# An antibody Fv against a DUF305 protein

The starting design is an antibody Fv whose loops lie across a helical surface of its target, a DUF305 domain-containing protein from Alphaproteobacteria.

Target sequence: MMDYGSMDHSQMDHGSMMESVDPAAAATPSTRAFKAANSTMHQNMAIPYSGDADKDFIAGMIPHHEGAVAMARVVLEHGKDPEIRKLAEDIIAAQDREISQMKTWQAKNAKP

Starting design: VH: EVQLVQSGAEVKKPGSSVKVSCKASGYTFTEHFMHWVRQAPGQGLEWIGEIDPEDDYTKYNQKFKDRATLTVDKSTSTAYMELSSLRSEDTAVYYCARGRDPWKNGGLDVWGQGTLVTVSS VL: DIQMTQSPSSVSASVGDRVTITCKASQSVFSFLAWYQQKPGKSPKLLIYKVGTRESGVPSRFSDSGSGTDFTLTISSLQPEDFATYFCQQNGESPWTFGGGTKVEIK

Folding the sequences together gives this model.
């Protein structure tokens, strides 16, 4: 039996794909913030590759780390678990240091 | 072009209320928090609060919690700030300003032109 | 509330000077700090946010540094259009709070 990977036909009676969004998930501030951070990270990581692995690594890793910091910020705004909040703080501190290092390297090595 | 256009200057008596409007254009209104900030003449900036246009979630500076009300009208992409029980020390320029990111690690990237509210007897 | 102490309150400088403005938070805000420029009669304009990220169209002569509680804005070579008041702002914790401002004036 082959599964075409299509959506369940009976679940599409809510109209267009835009109207079928789960309202409970879409309504929470943290879910919207996580989705926005993830989308922005992927958009910014879609760099035009130069073929120089050092430059391409830096150009891709800066937005990757900014996405991680954004997600950690969402946890600090909405999260309640002390262990997870501490992890988020540690992620922010470490990844901000790495972002600074990468931006410094990038400035010294001006884009082609 | 992203723009925030505010309603005109107002002169109010002590004890009354003011409602300032902020019309947004050039972006998806529900993707950004709207913030309100005031600046008394010759003074610094003071954050009043924020509203999420998607679900009307609000957070206020405690200083204003009992007097400020933030609302939005999604159909017109307009944010509103109402301040009640006005006093002379509420005389200020009131700004709406867009939050850069939904995750709130950015700043206020677009500001309205400001609305002068003068409270005098 | 996190207090933001900004210094100096004013500075007199000439075109071409390096200008340094400092901002100190009463508790850690990590890197969640923004800088704004405001000219007389105008609304504030975002320059830099989340320490190290310049807003689009902001000249490279504007840079910032710091983390935790101590932050610095530097204008490496002051231009005529840079005479304005500058504010720092923390956005790590509500209520968001601003520094008192630094007025950069023509010497």

VH and VL mark the binder's heavy and light chains, and numbering runs sequentially along each chain. All structures, and all verdicts on whether an edit strengthens, weakens or maintains binding, are computed rather than measured.

At one end of the site, VH D52 and D55 form salt bridges with target R32. In the middle, VH P102 and W103 cover an alanine-rich patch, while VH K59 and K104 pair with target E77. Target R73 lies against VH N105 and VL F32 and makes backbone hydrogen bonds with VH K104 and VL N91. At the other end, VL F30 and F32 rest on target I92, and VL S31 and K50 engage target D96.

Each round is compared with the baseline, the best design up to that point.

## The CDR-H2 and CDR-H3 loops

Round 1. What follows from VH D55->Y + VH N105->L, in CDR-H2 and CDR-H3 respectively?

Prediction: The modelled interaction gets stronger, and both edits enter the baseline. VH Y55 trades the aspartate's salt bridge with target R32 for packing against target A27, and VH E54 stops packing against that arginine. VH L105 lies on target R73 as the asparagine did, perhaps suiting its hydrocarbon stem better. Neither edit can be credited alone.

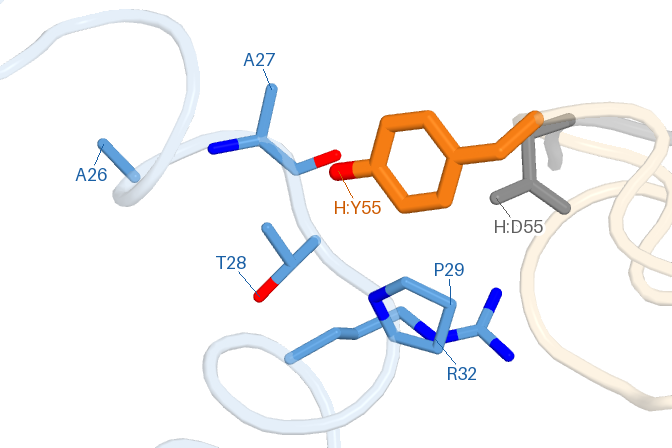
VH D55->Y near target A27, P29 and R32, with the old side chain gray, the new one orange and target residues blue. These views use one predicted model apiece and draw its polar contacts as dashes; the text goes by what most predictions agree on, which may be fewer bonds.

Round 2. How does the design respond to an aromatic ring in CDR-H3, through VH L105->Y?

Prediction: It is predicted to bind far worse, so leucine stays. Leucine rests against target R73, whereas the tyrosine variant cannot be placed reliably on the target. The larger, rigid side chain may not fit there.

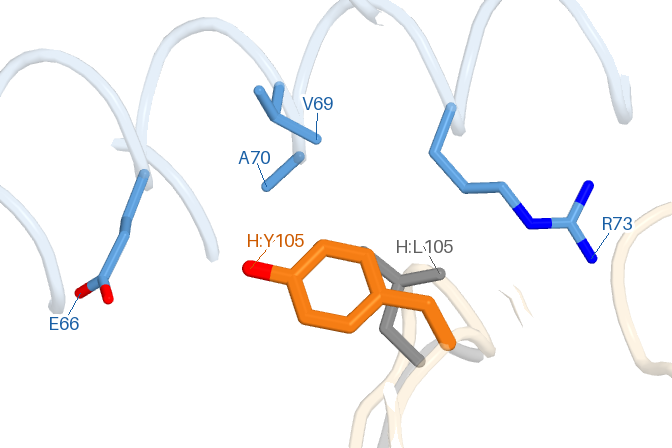
VH L105->Y beside target E66, V69, A70 and R73.

Round 3. What does VH D52->S do in CDR-H2?

Prediction: This edit is expected to hurt badly and is dropped. The aspartate forms a salt bridge with target R32, and with serine no dependable arrangement of the complex emerges. Loss of the negative charge is a plausible cause.

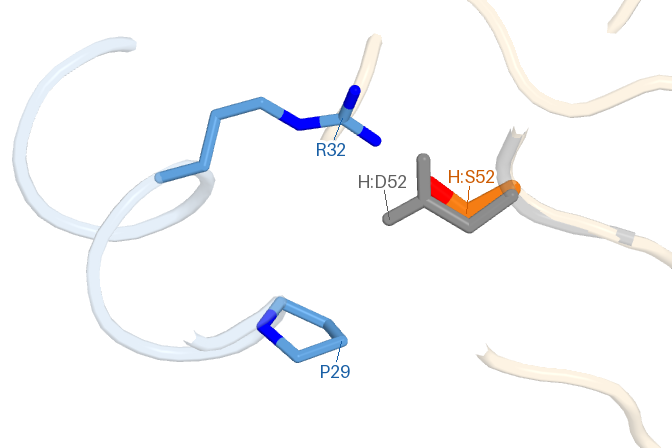
VH D52->S near target P29 and R32, with the variant overlaid on the earlier design's pose.

Round 4. What happens with tyrosines in both loops, VH K59->Y + VH L105->Y?

Prediction: The pair is predicted to be very damaging, and the baseline stands. It removes the lysine that pairs with target E77 and the leucine on target R73, leaving the binding geometry uncertain. Since VH L105->Y fares very poorly alone, this says little about VH position 59.

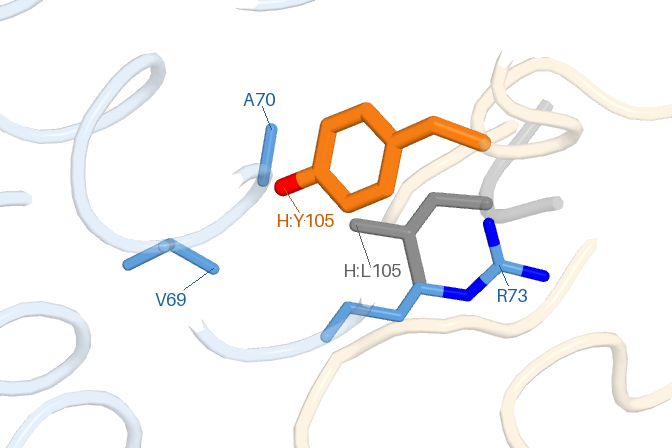
The VH L105->Y edit of this pair, with target V69, A70 and R73.

Round 5. Does a larger ring in CDR-H2, VH Y55->W, make a difference?

Prediction: Modelled binding is about the same, and tyrosine remains. Tyrosine sits against target A27, while tryptophan only grazes target A27 and R32. Close packing at this spot may therefore contribute little.

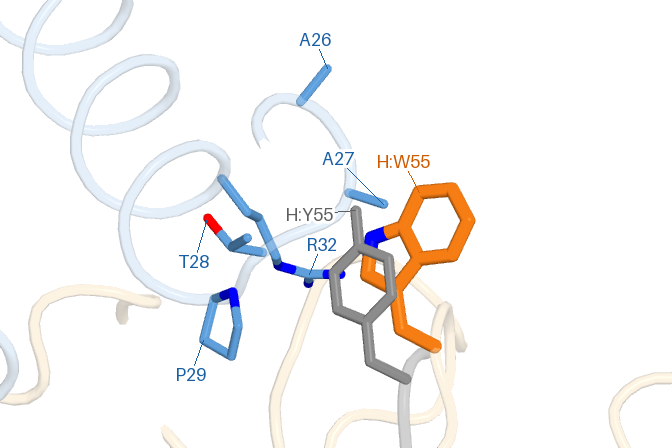
VH Y55->W alongside target A26 through P29 and R32.

## Around target R32 and R73

Round 6. What comes of giving a CDR-L3 glycine a side chain, with VL G92->T?

Prediction: The edit is predicted to be tolerated, with no gain, and is not kept. Threonine, like glycine, only brushes target R73. Elsewhere, VH L105 picks up contact with target A70, without evident benefit.

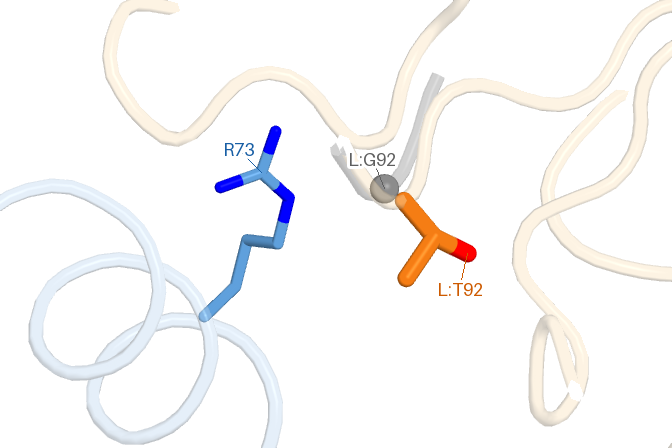
VL G92->T next to target R73.

Round 7. How does a shorter acid in CDR-H2, VH E54->D, fare?

Prediction: It is predicted to be harmless but no better, so glutamate stays. In the baseline, VH E54 forms a salt bridge with target R32, which the aspartate scarcely reaches. This particular bridge seems dispensable, possibly because VH D52 already supplies a countercharge.

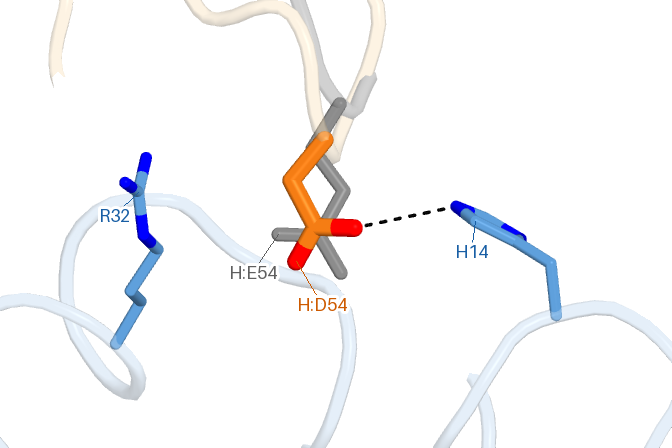
VH E54->D with target H14 and R32.

Round 8. What is the effect of VH D52->T in the same loop?

Prediction: The modelled interaction gets weaker, and aspartate is retained. The salt bridge with target R32 disappears, and threonine makes no lasting contact with the target. New packing between VH L105 and target A70 does not make up the difference. As with serine, a hydroxyl appears to be a poor substitute for a carboxylate.

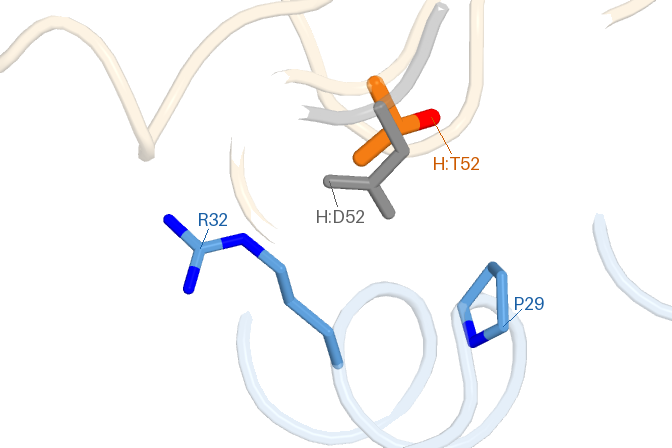
VH D52->T near target P29 and R32.

Round 9. Where does VL N91->W, in CDR-L3, leave the design?

Prediction: The variant is predicted to bind much worse and is set aside. The asparagine residue makes a backbone hydrogen bond with target R73, but the tryptophan variant yields no trustworthy complex. Its bulky ring may crowd the loops around that arginine.

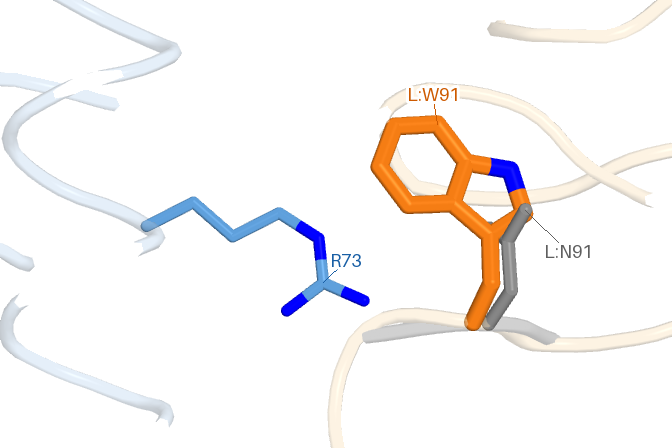
VL N91->W beside target R73.

Round 10. What about trimming a CDR-H1 acid with VH E31->D?

Prediction: This is expected neither to help nor to hurt, and the baseline is unchanged. Glutamate only skims target R32, while the aspartate variant makes a backbone hydrogen bond to it. An added hydrogen bond need not bring a net gain, since its partners could otherwise bond to water.

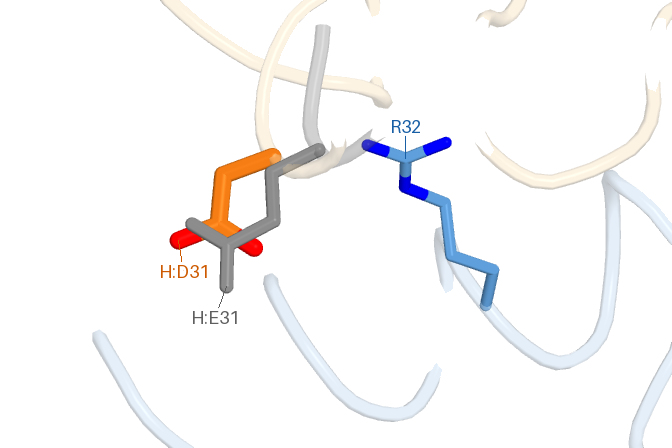
VH E31->D next to target R32.

## The helical face from target V69 to I92

Round 11. How much does a hydroxyl matter in CDR-L1, with VL F32->Y?

Prediction: The edit is predicted to be highly harmful, so phenylalanine stays. Its ring nestles against target V69, R73 and I92, whereas the tyrosine variant has no convincing placement. This largely nonpolar niche may offer the hydroxyl neither room nor a suitable partner.

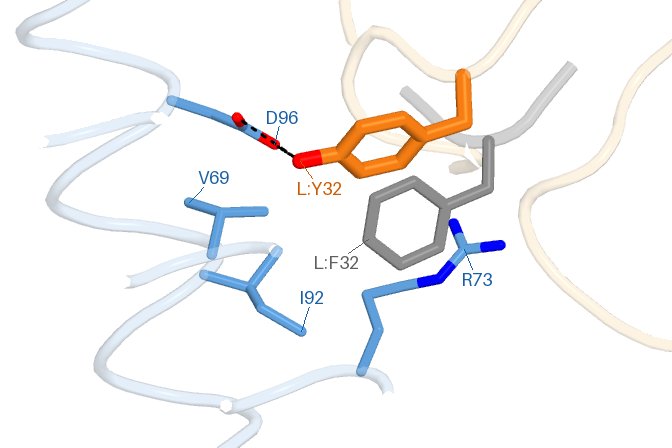
VL F32->Y among target V69, R73, I92 and D96.

Round 12. What results from VH D52->T + VH L105->F, in CDR-H2 and CDR-H3?

Prediction: The modelled interaction gets far weaker, and neither edit is kept. The old residues pair with target R32 and lean on target R73, respectively; the new contacts are too uncertain to describe. Threonine alone does less harm in round 8, which suggests that phenylalanine adds to the damage, consistent with the result for tyrosine at VH 105.

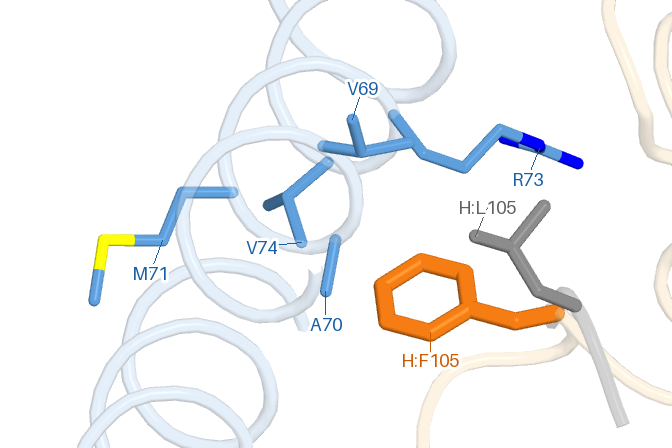
VH L105->F near target V69, A70, R73 and V74, with the variant overlaid on the earlier design's pose.

Round 13. What does a small polar residue do in CDR-L3, with VL G92->S?

Prediction: Computed binding hardly changes, and glycine remains. Both residues make only glancing contact with target R73. Like threonine, serine seems to fit without reaching a new partner.

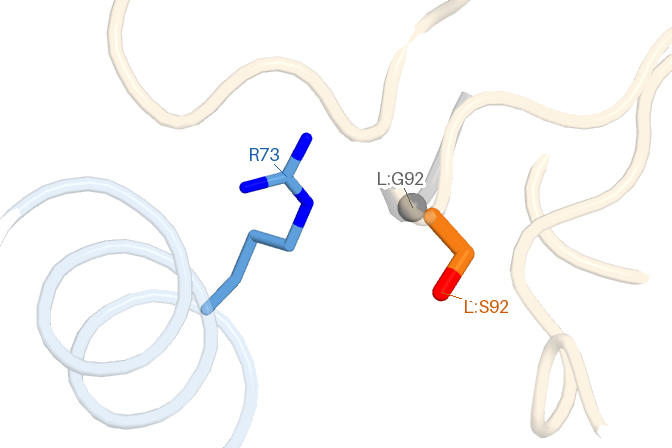
VL G92->S beside target R73.

Round 14. And what of a long, charged residue at that position, VL G92->R?

Prediction: The edit is predicted to be advantageous and joins the baseline. Where glycine only brushes target R73, VL R92 makes a backbone hydrogen bond to it and also forms a salt bridge with target E89. Reach and positive charge probably explain why arginine achieves what serine and threonine do not.

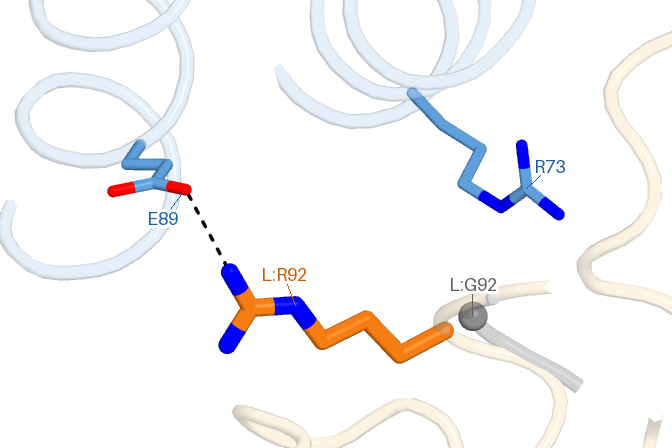
VL G92->R with target R73 and E89.

Round 15. How does the neighbouring CDR-L3 edit VL N91->S turn out?

Prediction: The design is predicted to bind better, and serine is carried forward. The backbone hydrogen bond with target R73 is present before and after, so the contacts do not explain the gain. A preference for a small side chain would fit both this result and that for tryptophan.

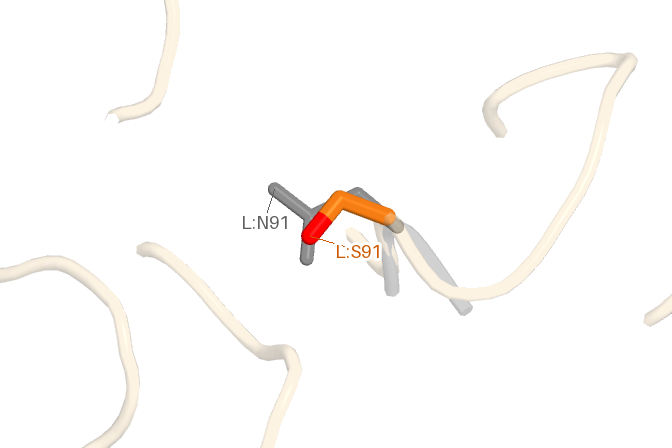
VL N91->S, with no target residue near enough to be drawn.

## Near target P29, R32 and E66

Round 16. What happens when CDR-H2 receives an aromatic ring through VH D52->Y?

Prediction: This is expected to hurt greatly, and aspartate stays. Tyrosine lies against target R32, but the salt bridge is gone, as is the baseline's backbone hydrogen bond between VH T30 and that arginine. Serine, threonine and tyrosine differ in size and all lack a charge, which points to the carboxylate as the important feature.

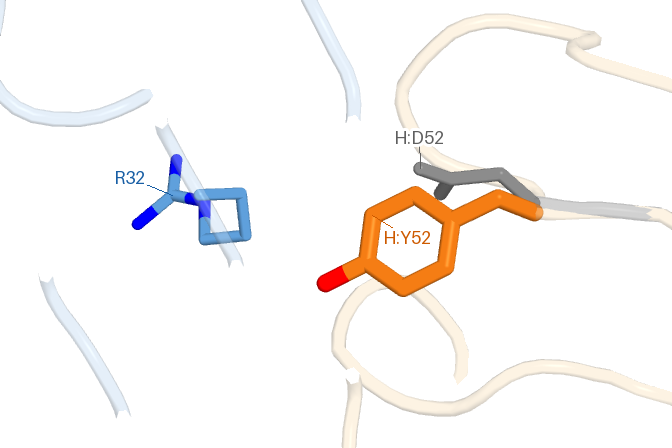
VH D52->Y beside target R32, with the old binder overlaid on the new pose.

Round 17. What is the consequence of VL K50->N in CDR-L2?

Prediction: The variant is predicted to bind worse, so lysine is retained. In this baseline the lysine only just meets target E66, and asparagine has no persistent target contact. So faint a contact hardly explains the loss. Attraction to nearby acids may matter, given that VL K50 pairs with target D96 in the starting design.

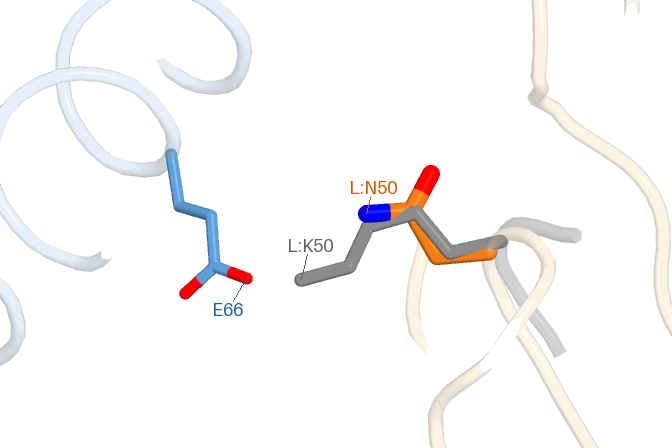
VL K50->N near target E66.

Round 18. How does adding a hydroxyl in CDR-H1, VH F33->Y, affect the design?

Prediction: It is predicted to be harmless, without advantage, and is not adopted. Phenylalanine has no consistent target contact, and tyrosine lightly touches target P29, R32 and H78. VH Y55 also gains packing against target T28 and P29. This ring seems to have more space around it than VL F32 does.

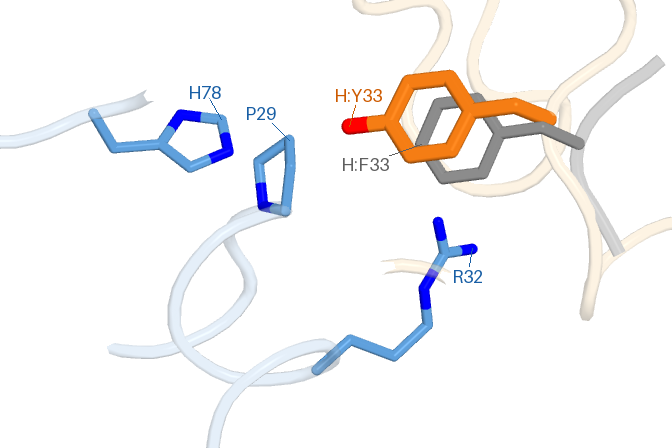
VH F33->Y with target P29, R32 and H78.

## The whole interface

The best design overall comes from round 15 and carries VH D55->Y + VH N105->L + VL N91->S + VL G92->R. It is predicted to bind far better than the start, although confidence in its modelled interface is only moderate.

Final design: VH: EVQLVQSGAEVKKPGSSVKVSCKASGYTFTEHFMHWVRQAPGQGLEWIGEIDPEYDYTKYNQKFKDRATLTVDKSTSTAYMELSSLRSEDTAVYYCARGRDPWKLGGLDVWGQGTLVTVSS VL: DIQMTQSPSSVSASVGDRVTITCKASQSVFSFLAWYQQKPGKSPKLLIYKVGTRESGVPSRFSDSGSGTDFTLTISSLQPEDFATYFCQQSRESPWTFGGGTKVEIK

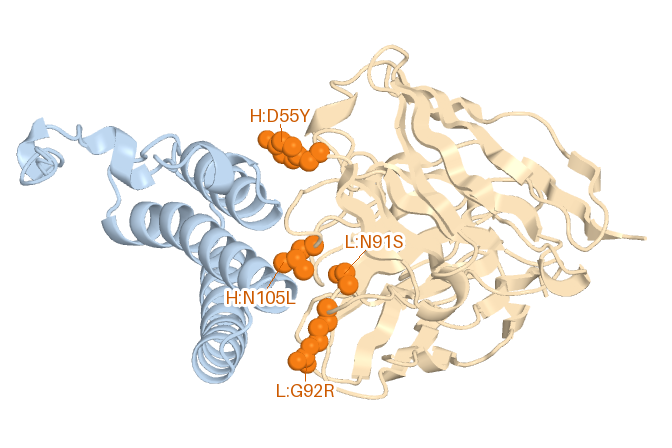
The final complex, with the target pale blue, the binder pale orange and side chains that differ from the start as orange spheres.

At target R32, the predictions favor aspartate at VH 52, where every uncharged replacement tried does worse. Nearby VH 31, 33, 54 and 55 accept conservative swaps. Tyrosine at VH 55 and leucine at VH 105 are favored as a pair, and their separate shares of the gain are unknown.

Around target R73, the predictions favor a close fit: aliphatic leucine at VH 105, phenylalanine at VL 32 and a small serine at VL 91. Toward the target's acids they favor positive charge, with arginine at VL 92 reaching target E89 and lysine kept at VL 50.

Other contacts appear in both the starting and final models but are not tested individually. These include VH P102 and W103 on the alanine-rich patch around target A36, VH K59 and K104 on target E77, VL F30 on target E89 and I92, and VL S31 on target D96.

The changes to avoid, according to the predictions, are removing the charge at VH 52 or VL 50, placing a bulky aromatic ring at VH 105 or VL 91, and adding a hydroxyl to VL F32.